# Editing a minibinder against an Actinomycetes ferredoxin

The target was a ferredoxin from Actinomycetes.

Target sequence: MNAIEIEVDTDRCVGGGQCVIVAPEIFGQGDDGIVTVLRLPRPDEVAAVREAVVLCPGAVLALHGADEESAPDGG

Starting binder sequence: MSRMILIIVIGMKNIIRNSKKLIKKAKHGSKAAFRLRKNIKEMKKFVRDAEREYGEEEGENPEANRIVMEPYARIHTAVADNAAAIRAELR

All structures and binding outcomes here were predicted by computer, not measured.

## Ile7 to Ala, Lys21 to Ala, Asp81 to Trp

The binder's Ile7, in helix 1, lay against the target's Gln18 and Ile21, while Lys21 had no lasting contact. Asp81, in helix 3, formed a salt bridge with the target's Arg12. According to the prediction, these edits made the binder far worse at holding the target. No reliable bound arrangement emerged, so the cause was unclear. The starting design remained the parent sequence.

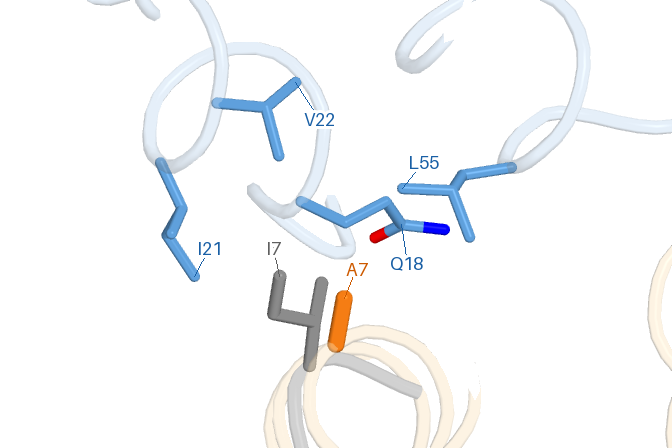
Ile7 to Ala is shown with the old side chain gray, the new one orange, and the target's Gln18, Ile21, Val22 and Leu55 blue. The close-ups each come from a single predicted structure, whose polar contacts are dashed; only those that persist from model to model count as bonds in the text.

## Arg87 to Glu

Arg87, in helix 3, hydrogen-bonded to the target's backbone at Thr10, Asp11 and Cys13. With Glu there, modelled binding dropped, and the edit was discarded. Glu87 made no stable contact, and the binder's His76 and Ala84 also lost hydrogen bonds to the target. Arginine can donate to several backbone carbonyls at once, which a carboxylate cannot, so this probably removed an anchor.

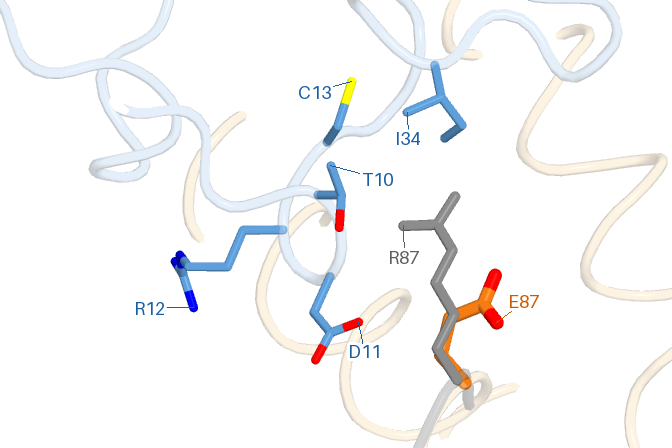
Arg87 to Glu is shown with the target's Thr10, Asp11, Arg12 and Cys13.

## Met4 to Leu, Asn65 to Asp, Ala73 to Glu

Met4, in helix 1, grazed the target's Leu55. In helix 3, Asn65 had no regular partner and Ala73 rested on the target's Pro57. The edited complex was predicted to be tighter, and this variant became the parent sequence. Leu4 and Glu73 kept the old contacts, Asp65 made none, and the binder's Met69 now reached the target's Val54. That extra hydrophobic packing may have helped, but no single edit could be credited.

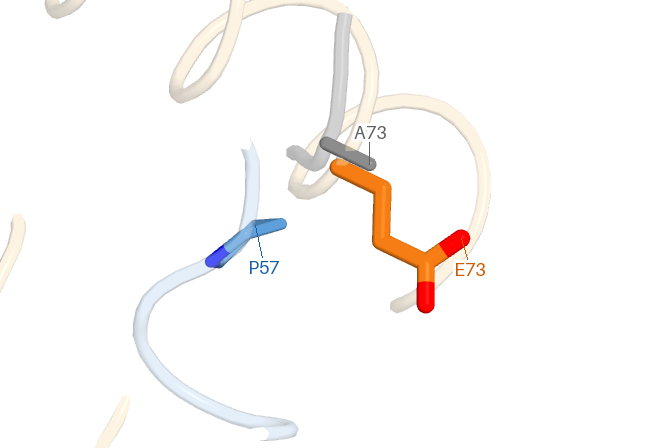
Ala73 to Glu is shown beside the target's Pro57.

## Tyr72 to Arg, Ala83 to Arg, Arg91 to Ala

Tyr72, in helix 3, lay against the target's Leu55 and Pro57 and hydrogen-bonded to Gln18 and the Leu55 backbone. Ala83, further along, brushed the target's Asp11 and Val14, and the terminal Arg91 formed a salt bridge with Asp11. Per the model, the edits probably lowered affinity sharply, and none was kept.

Arg72 retained only the backbone bond and the Pro57 contact. Arg83 reached Val14, but Ala91 lost the bridge, and the binder's His76 and Thr77 lost contacts too. The missing ring and charge pair were both plausible causes.

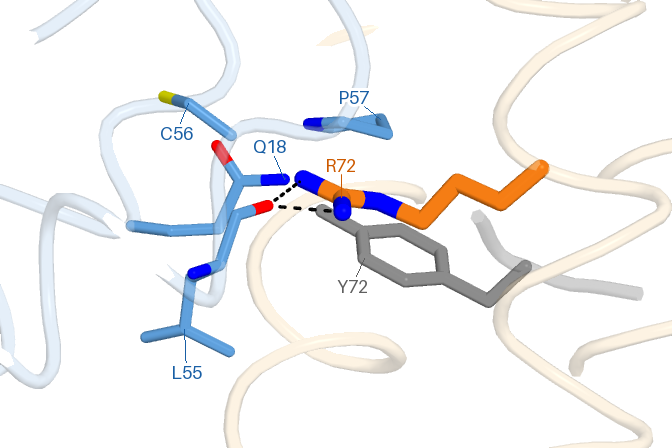
Tyr72 to Arg is shown with the target's Gln18, Leu55, Cys56 and Pro57.

## His76 to Asn, Asp81 to Glu, Ala84 to Ser

In helix 3, His76 sat against the target's Val14, Cys56 and Pro57 and hydrogen-bonded to the Pro57 backbone. Asp81 paired with the target's Arg12, while Ala84 touched Asp11 and Arg12. The prediction had this variant holding the target less well, so it was dropped. Asn76 kept only the packing on Pro57, Glu81 scarcely reached Arg12, and Ser84 contacted only Asp11. Retaining the negative charge did not preserve the bridge, suggesting that side-chain length mattered.

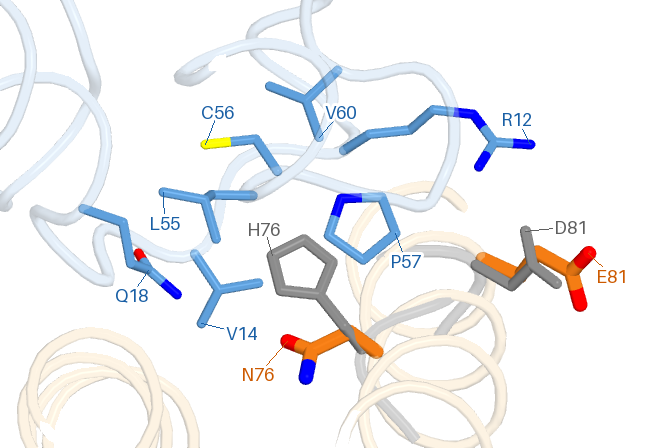
His76 to Asn and Asp81 to Glu are shown with the target's Arg12, Val14, Cys56 and Pro57.

## Arg3 to Ala, Asp81 to Tyr, Ala83 to Leu

Arg3, in helix 1, formed a salt bridge with the target's Glu51, as Asp81 did with Arg12. Ala83 lightly touched the target's Asp11 and Val14. With these edits, computed binding fell, and the parent sequence stood. Leu83 settled against Val14, but Ala3 and Tyr81 had no lasting partners. The lost bridges likely outweighed the added packing.

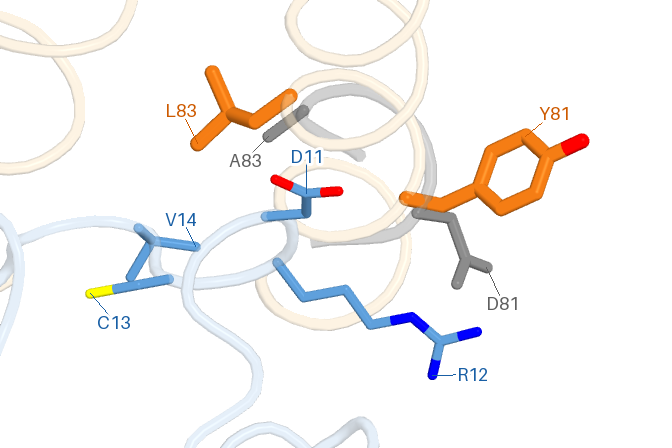
Ala83 to Leu and Asp81 to Tyr are shown with the target's Asp11, Arg12 and Val14.

## Gly11 to Asn, Asn14 to Arg, Glu73 to Tyr

In helix 1, Gly11 skimmed the target's Gly16 and Gln18, and Asn14 hydrogen-bonded to the Gly16 backbone. Glu73 leaned on the target's Pro57. The resulting complex was expected to be much looser, and the edits were rejected. The binder could not be placed reliably. Larger side chains may have crowded the target's glycine-rich loop, though no contacts were available to confirm it.

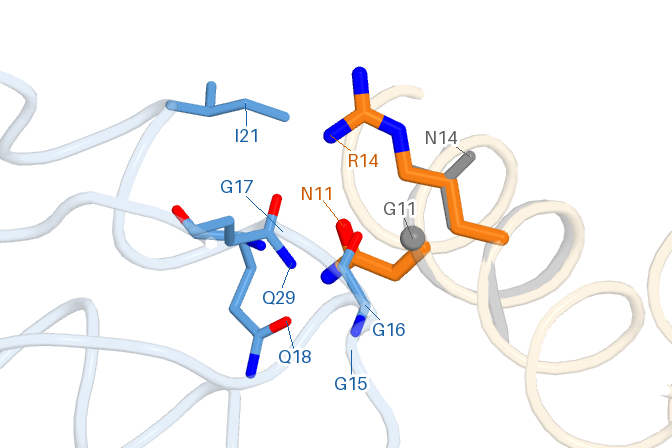
Gly11 to Asn and Asn14 to Arg are shown with the target's Gly15, Gly16, Gly17 and Gln18.

## Thr77 to Glu

Thr77, in helix 3, touched the target's Gly58 and hydrogen-bonded to its backbone. In the model, the edit reduced affinity, so Thr stayed. Glu77 still touched Gly58 but made no hydrogen bond, and the binder's Ile8 lost contact with the target's Leu55. A long, charged side chain probably suited this close approach to backbone less well than compact threonine.

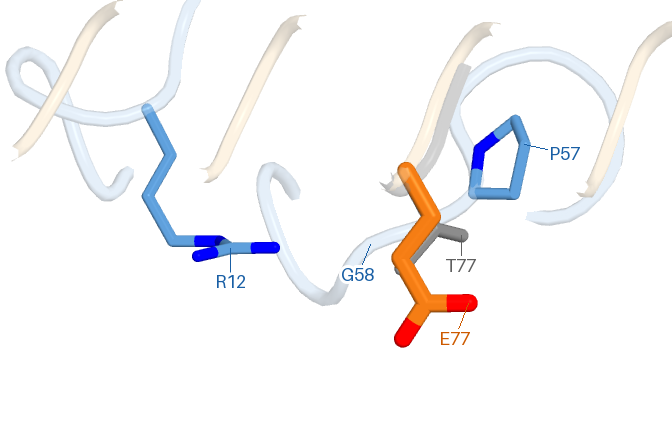
Thr77 to Glu is shown with the target's Arg12, Pro57 and Gly58.

## Ala80 to Lys, Asp81 to Asn, Ala84 to Pro

All three helix 3 residues met the target's Arg12, the alanines by packing and Asp81 by its salt bridge. Ala84 also made a backbone-to-backbone hydrogen bond with the target's Asp11. The edited binder was predicted to hold the target far less well and was set aside.

Lys80 reached the target's Val14, Val60 and Pro57 backbone, while the binder's His76 lost its Val14 contact and Pro57 bond, suggesting competition. Asn81 made only a hydrogen bond to Arg12. Pro84, which has no backbone NH and tends to distort helices, lost the Asp11 bond.

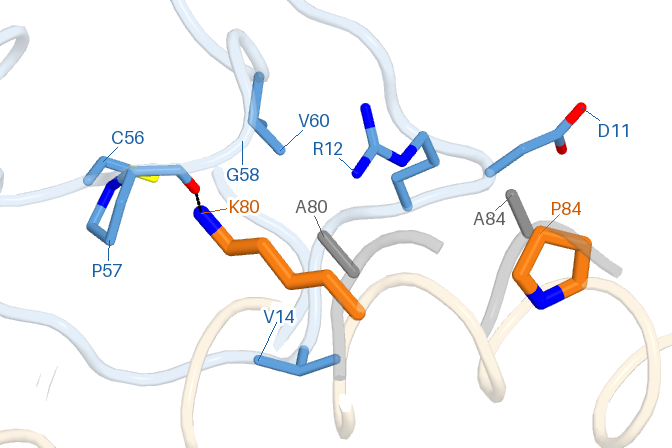
Ala80 to Lys and Ala84 to Pro are shown with the target's Asp11, Arg12, Val14, Pro57 and Val60.

## Ala83 to Val

Ala83 had only glancing contact with the target's Asp11 and Val14. With Val in its place, modelled binding rose, and the variant became the parent sequence. Val83 only brushed the target's Asp11 and Cys13, and the binder's Met69 slipped off Val54, so the contacts did not explain the gain.

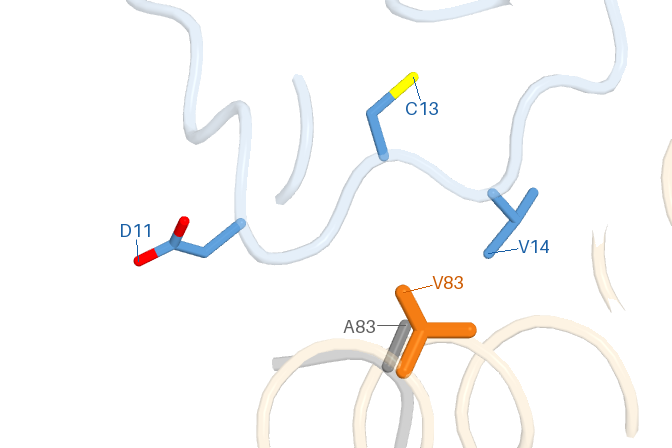
Ala83 to Val is shown with the target's Asp11, Cys13 and Val14.

## His28 to Arg

His28 sat in a binder loop with no regular target contact. The complex bearing Arg28 was predicted to be about as tight as before, and the parent sequence was retained. Arg28 found no partner either, as might be expected away from the interface.

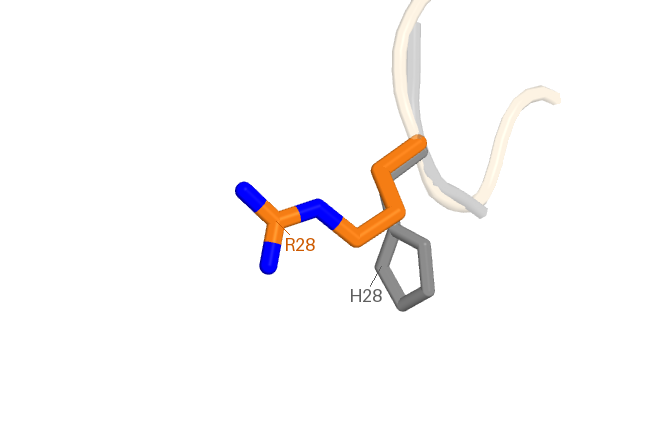
His28 to Arg is shown with no target residue near enough to draw.

## Arg17 to Lys, Asp65 to Glu, Thr77 to Ala

Neither Arg17, in helix 1, nor Asp65 had a lasting target contact, whereas Thr77 rested on the target's Gly58. Per the model, these edits probably cut affinity greatly, and they were discarded. Lys17 and Glu65 stayed clear of the target, while Ala77 left Gly58 and only grazed Arg12. That made position 77 the likeliest cause, although it was not isolated.

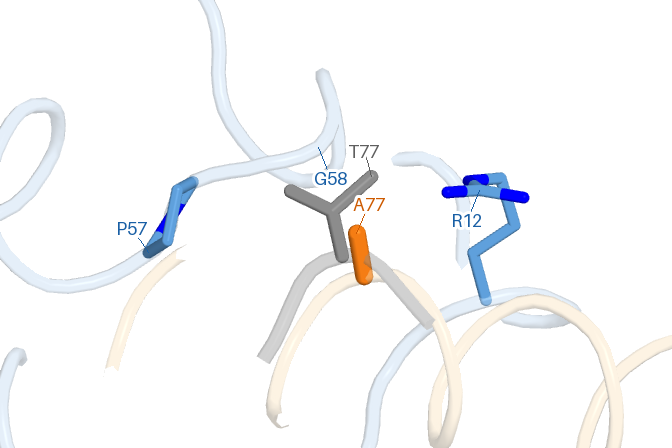
Thr77 to Ala is shown with the target's Arg12, Pro57 and Gly58.

## Asn18 to Ser, Ala80 to Trp, Arg91 to Lys

The binder's Asn18, in helix 1, hydrogen-bonded to the target's Gly15 backbone. Ala80 lay against the target's Arg12, and Arg91 paired with Asp11. According to the prediction, this variant held the target much more poorly, so it was not kept. No dependable complex was obtained. Tryptophan may have been too bulky for a site that alanine had filled, but the other edits could also have contributed.

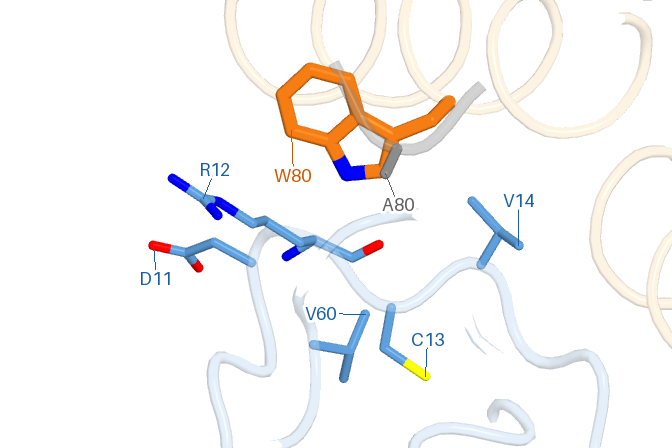
Ala80 to Trp is shown with the target's Asp11, Arg12, Val14 and Val60.

## Ile8 to Leu, Tyr72 to Ala, Thr77 to Ser

Ile8, in helix 1, touched the target's Leu55. Tyr72 contacted the target's Gln18, Leu55 and Pro57, and Thr77 met Gly58. With these edits, computed binding plunged, and the parent sequence stood. Leu8 kept its contact, but Ala72 lost all of them and Ser77 only skimmed Arg12 and Gly58. The binder's Glu73 and His76 also lost packing, suggesting that the smaller side chains loosened this stretch of helix 3.

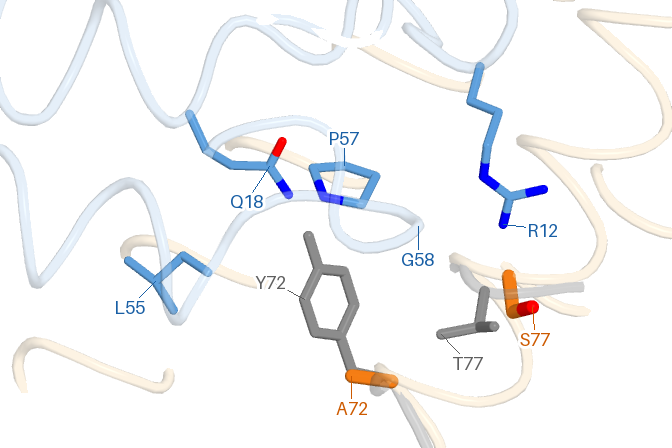
Tyr72 to Ala and Thr77 to Ser are shown with the target's Gln18, Leu55, Pro57 and Gly58.

## Arg3 to Asn, Ala84 to Tyr, Arg91 to Tyr

Arg3 and Arg91 formed salt bridges with the target's Glu51 and Asp11, respectively, while Ala84 lay against Asp11 and Arg12. The edited complex was expected to be far looser, and the variant was dropped. Tyr84 kept alanine's partners, but Asn3 and Tyr91 had none. Losing a charge pair at each end of the chain was a likely cause.

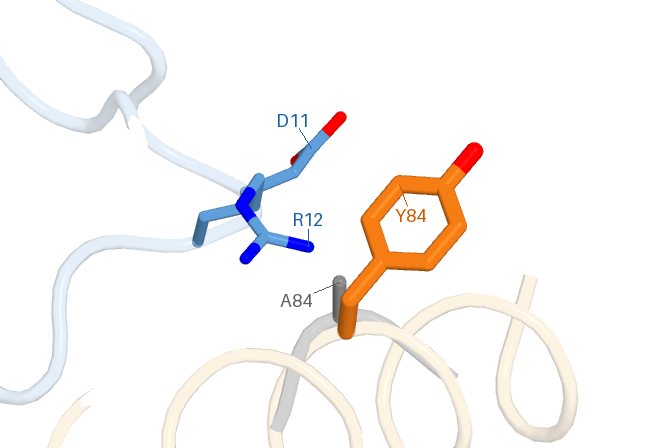
Ala84 to Tyr is shown with the target's Asp11 and Arg12.

## Arg91 to Glu

Arg91, the binder's last residue, paired with the target's Asp11. In the model, reversing its charge lowered affinity, so Arg was retained. Glu91 sat near Asp11, and the binder's Ala84 stopped packing against that residue. Attraction had probably given way to repulsion.

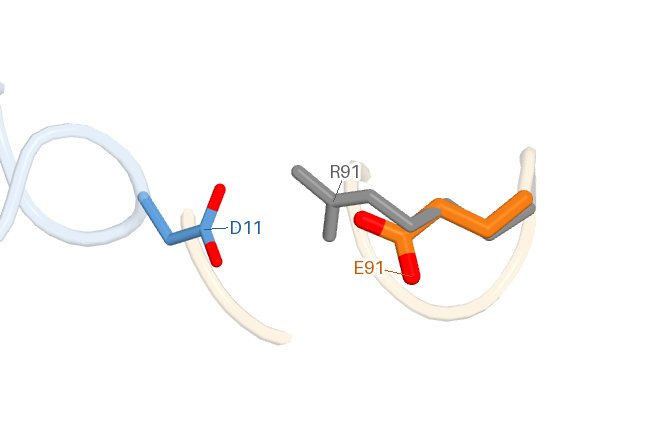
Arg91 to Glu is shown beside the target's Asp11.

## Lys38 to Asn, Tyr72 to Phe, Val79 to Ala

Lys38, in helix 2, had no regular target contact. Tyr72 packed against the target's Leu55 and Pro57 and hydrogen-bonded to Gln18 and Leu55, while Val79, in helix 3, touched Val14. The prediction had this variant holding the target better, and it became the parent sequence.

Phe72 kept only the Pro57 contact, Ala79 just brushed Val14, and Asn38 touched nothing. However, the binder's Met69 now met Leu55, and Val83 met Arg12 and Val14. This repacking may have explained the gain, though no edit was isolated. Tyrosine's hydrogen bonds appeared dispensable in this combination.

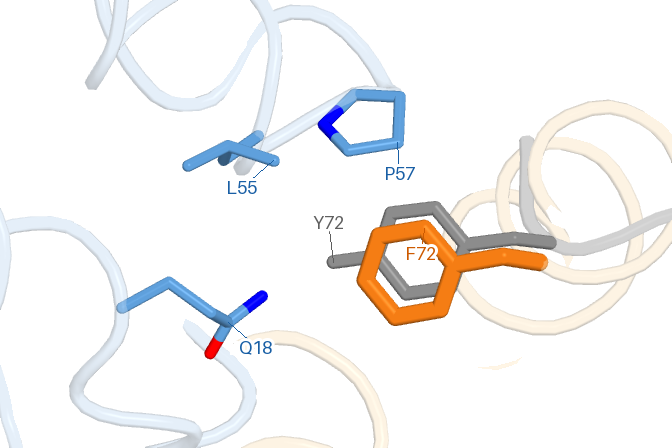
Tyr72 to Phe is shown with the target's Gln18, Leu55 and Pro57.

## The final design

That last variant was the best overall, with a confidently modelled interface and far better predicted binding than the start. It carried Leu4, Asn38, Asp65, Phe72, Glu73, Ala79 and Val83.

Final binder sequence: MSRLILIIVIGMKNIIRNSKKLIKKAKHGSKAAFRLRNNIKEMKKFVRDAEREYGEEEGENPEADRIVMEPFERIHTAAADNVAAIRAELR

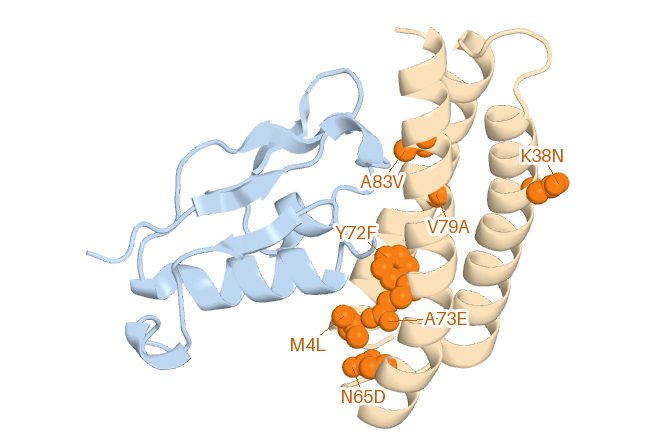
The final complex is shown with the target pale blue, the binder pale orange, and side chains that differ from the start as orange spheres.

## What this target wants from a binder

The predictions favored an interface carried by helices 1 and 3. The clearest evidence came from single edits, in which the binder's Arg87, Arg91 and Thr77 each outperformed Glu, and Val83 outperformed Ala. These supported hydrogen-bond donors and positive charge around the target's Asp11, threonine against Gly58, and a modest hydrophobic side chain at binder position 83.

Combined edits gave less certain support for an aromatic ring at binder position 72 and histidine at 76, both against the target's Pro57. They also favored small residues at 80 and 84, Asp81 opposite the target's Arg12, and Arg3 opposite Glu51. In the final model, the binder's Leu4, Ile7 and Met69 covered the target's hydrophobic Ile21, Val54 and Leu55, while Asn14 and Asn18 bonded to the backbone of its glycine-rich loop.

The predictions argued against acidic side chains facing the target's Asp11 and against breaking the salt bridges. More tentatively, they disfavored added bulk at binder positions 11, 14, 80 and 84, proline within helix 3, and trimming Thr77 or removing the ring at 72.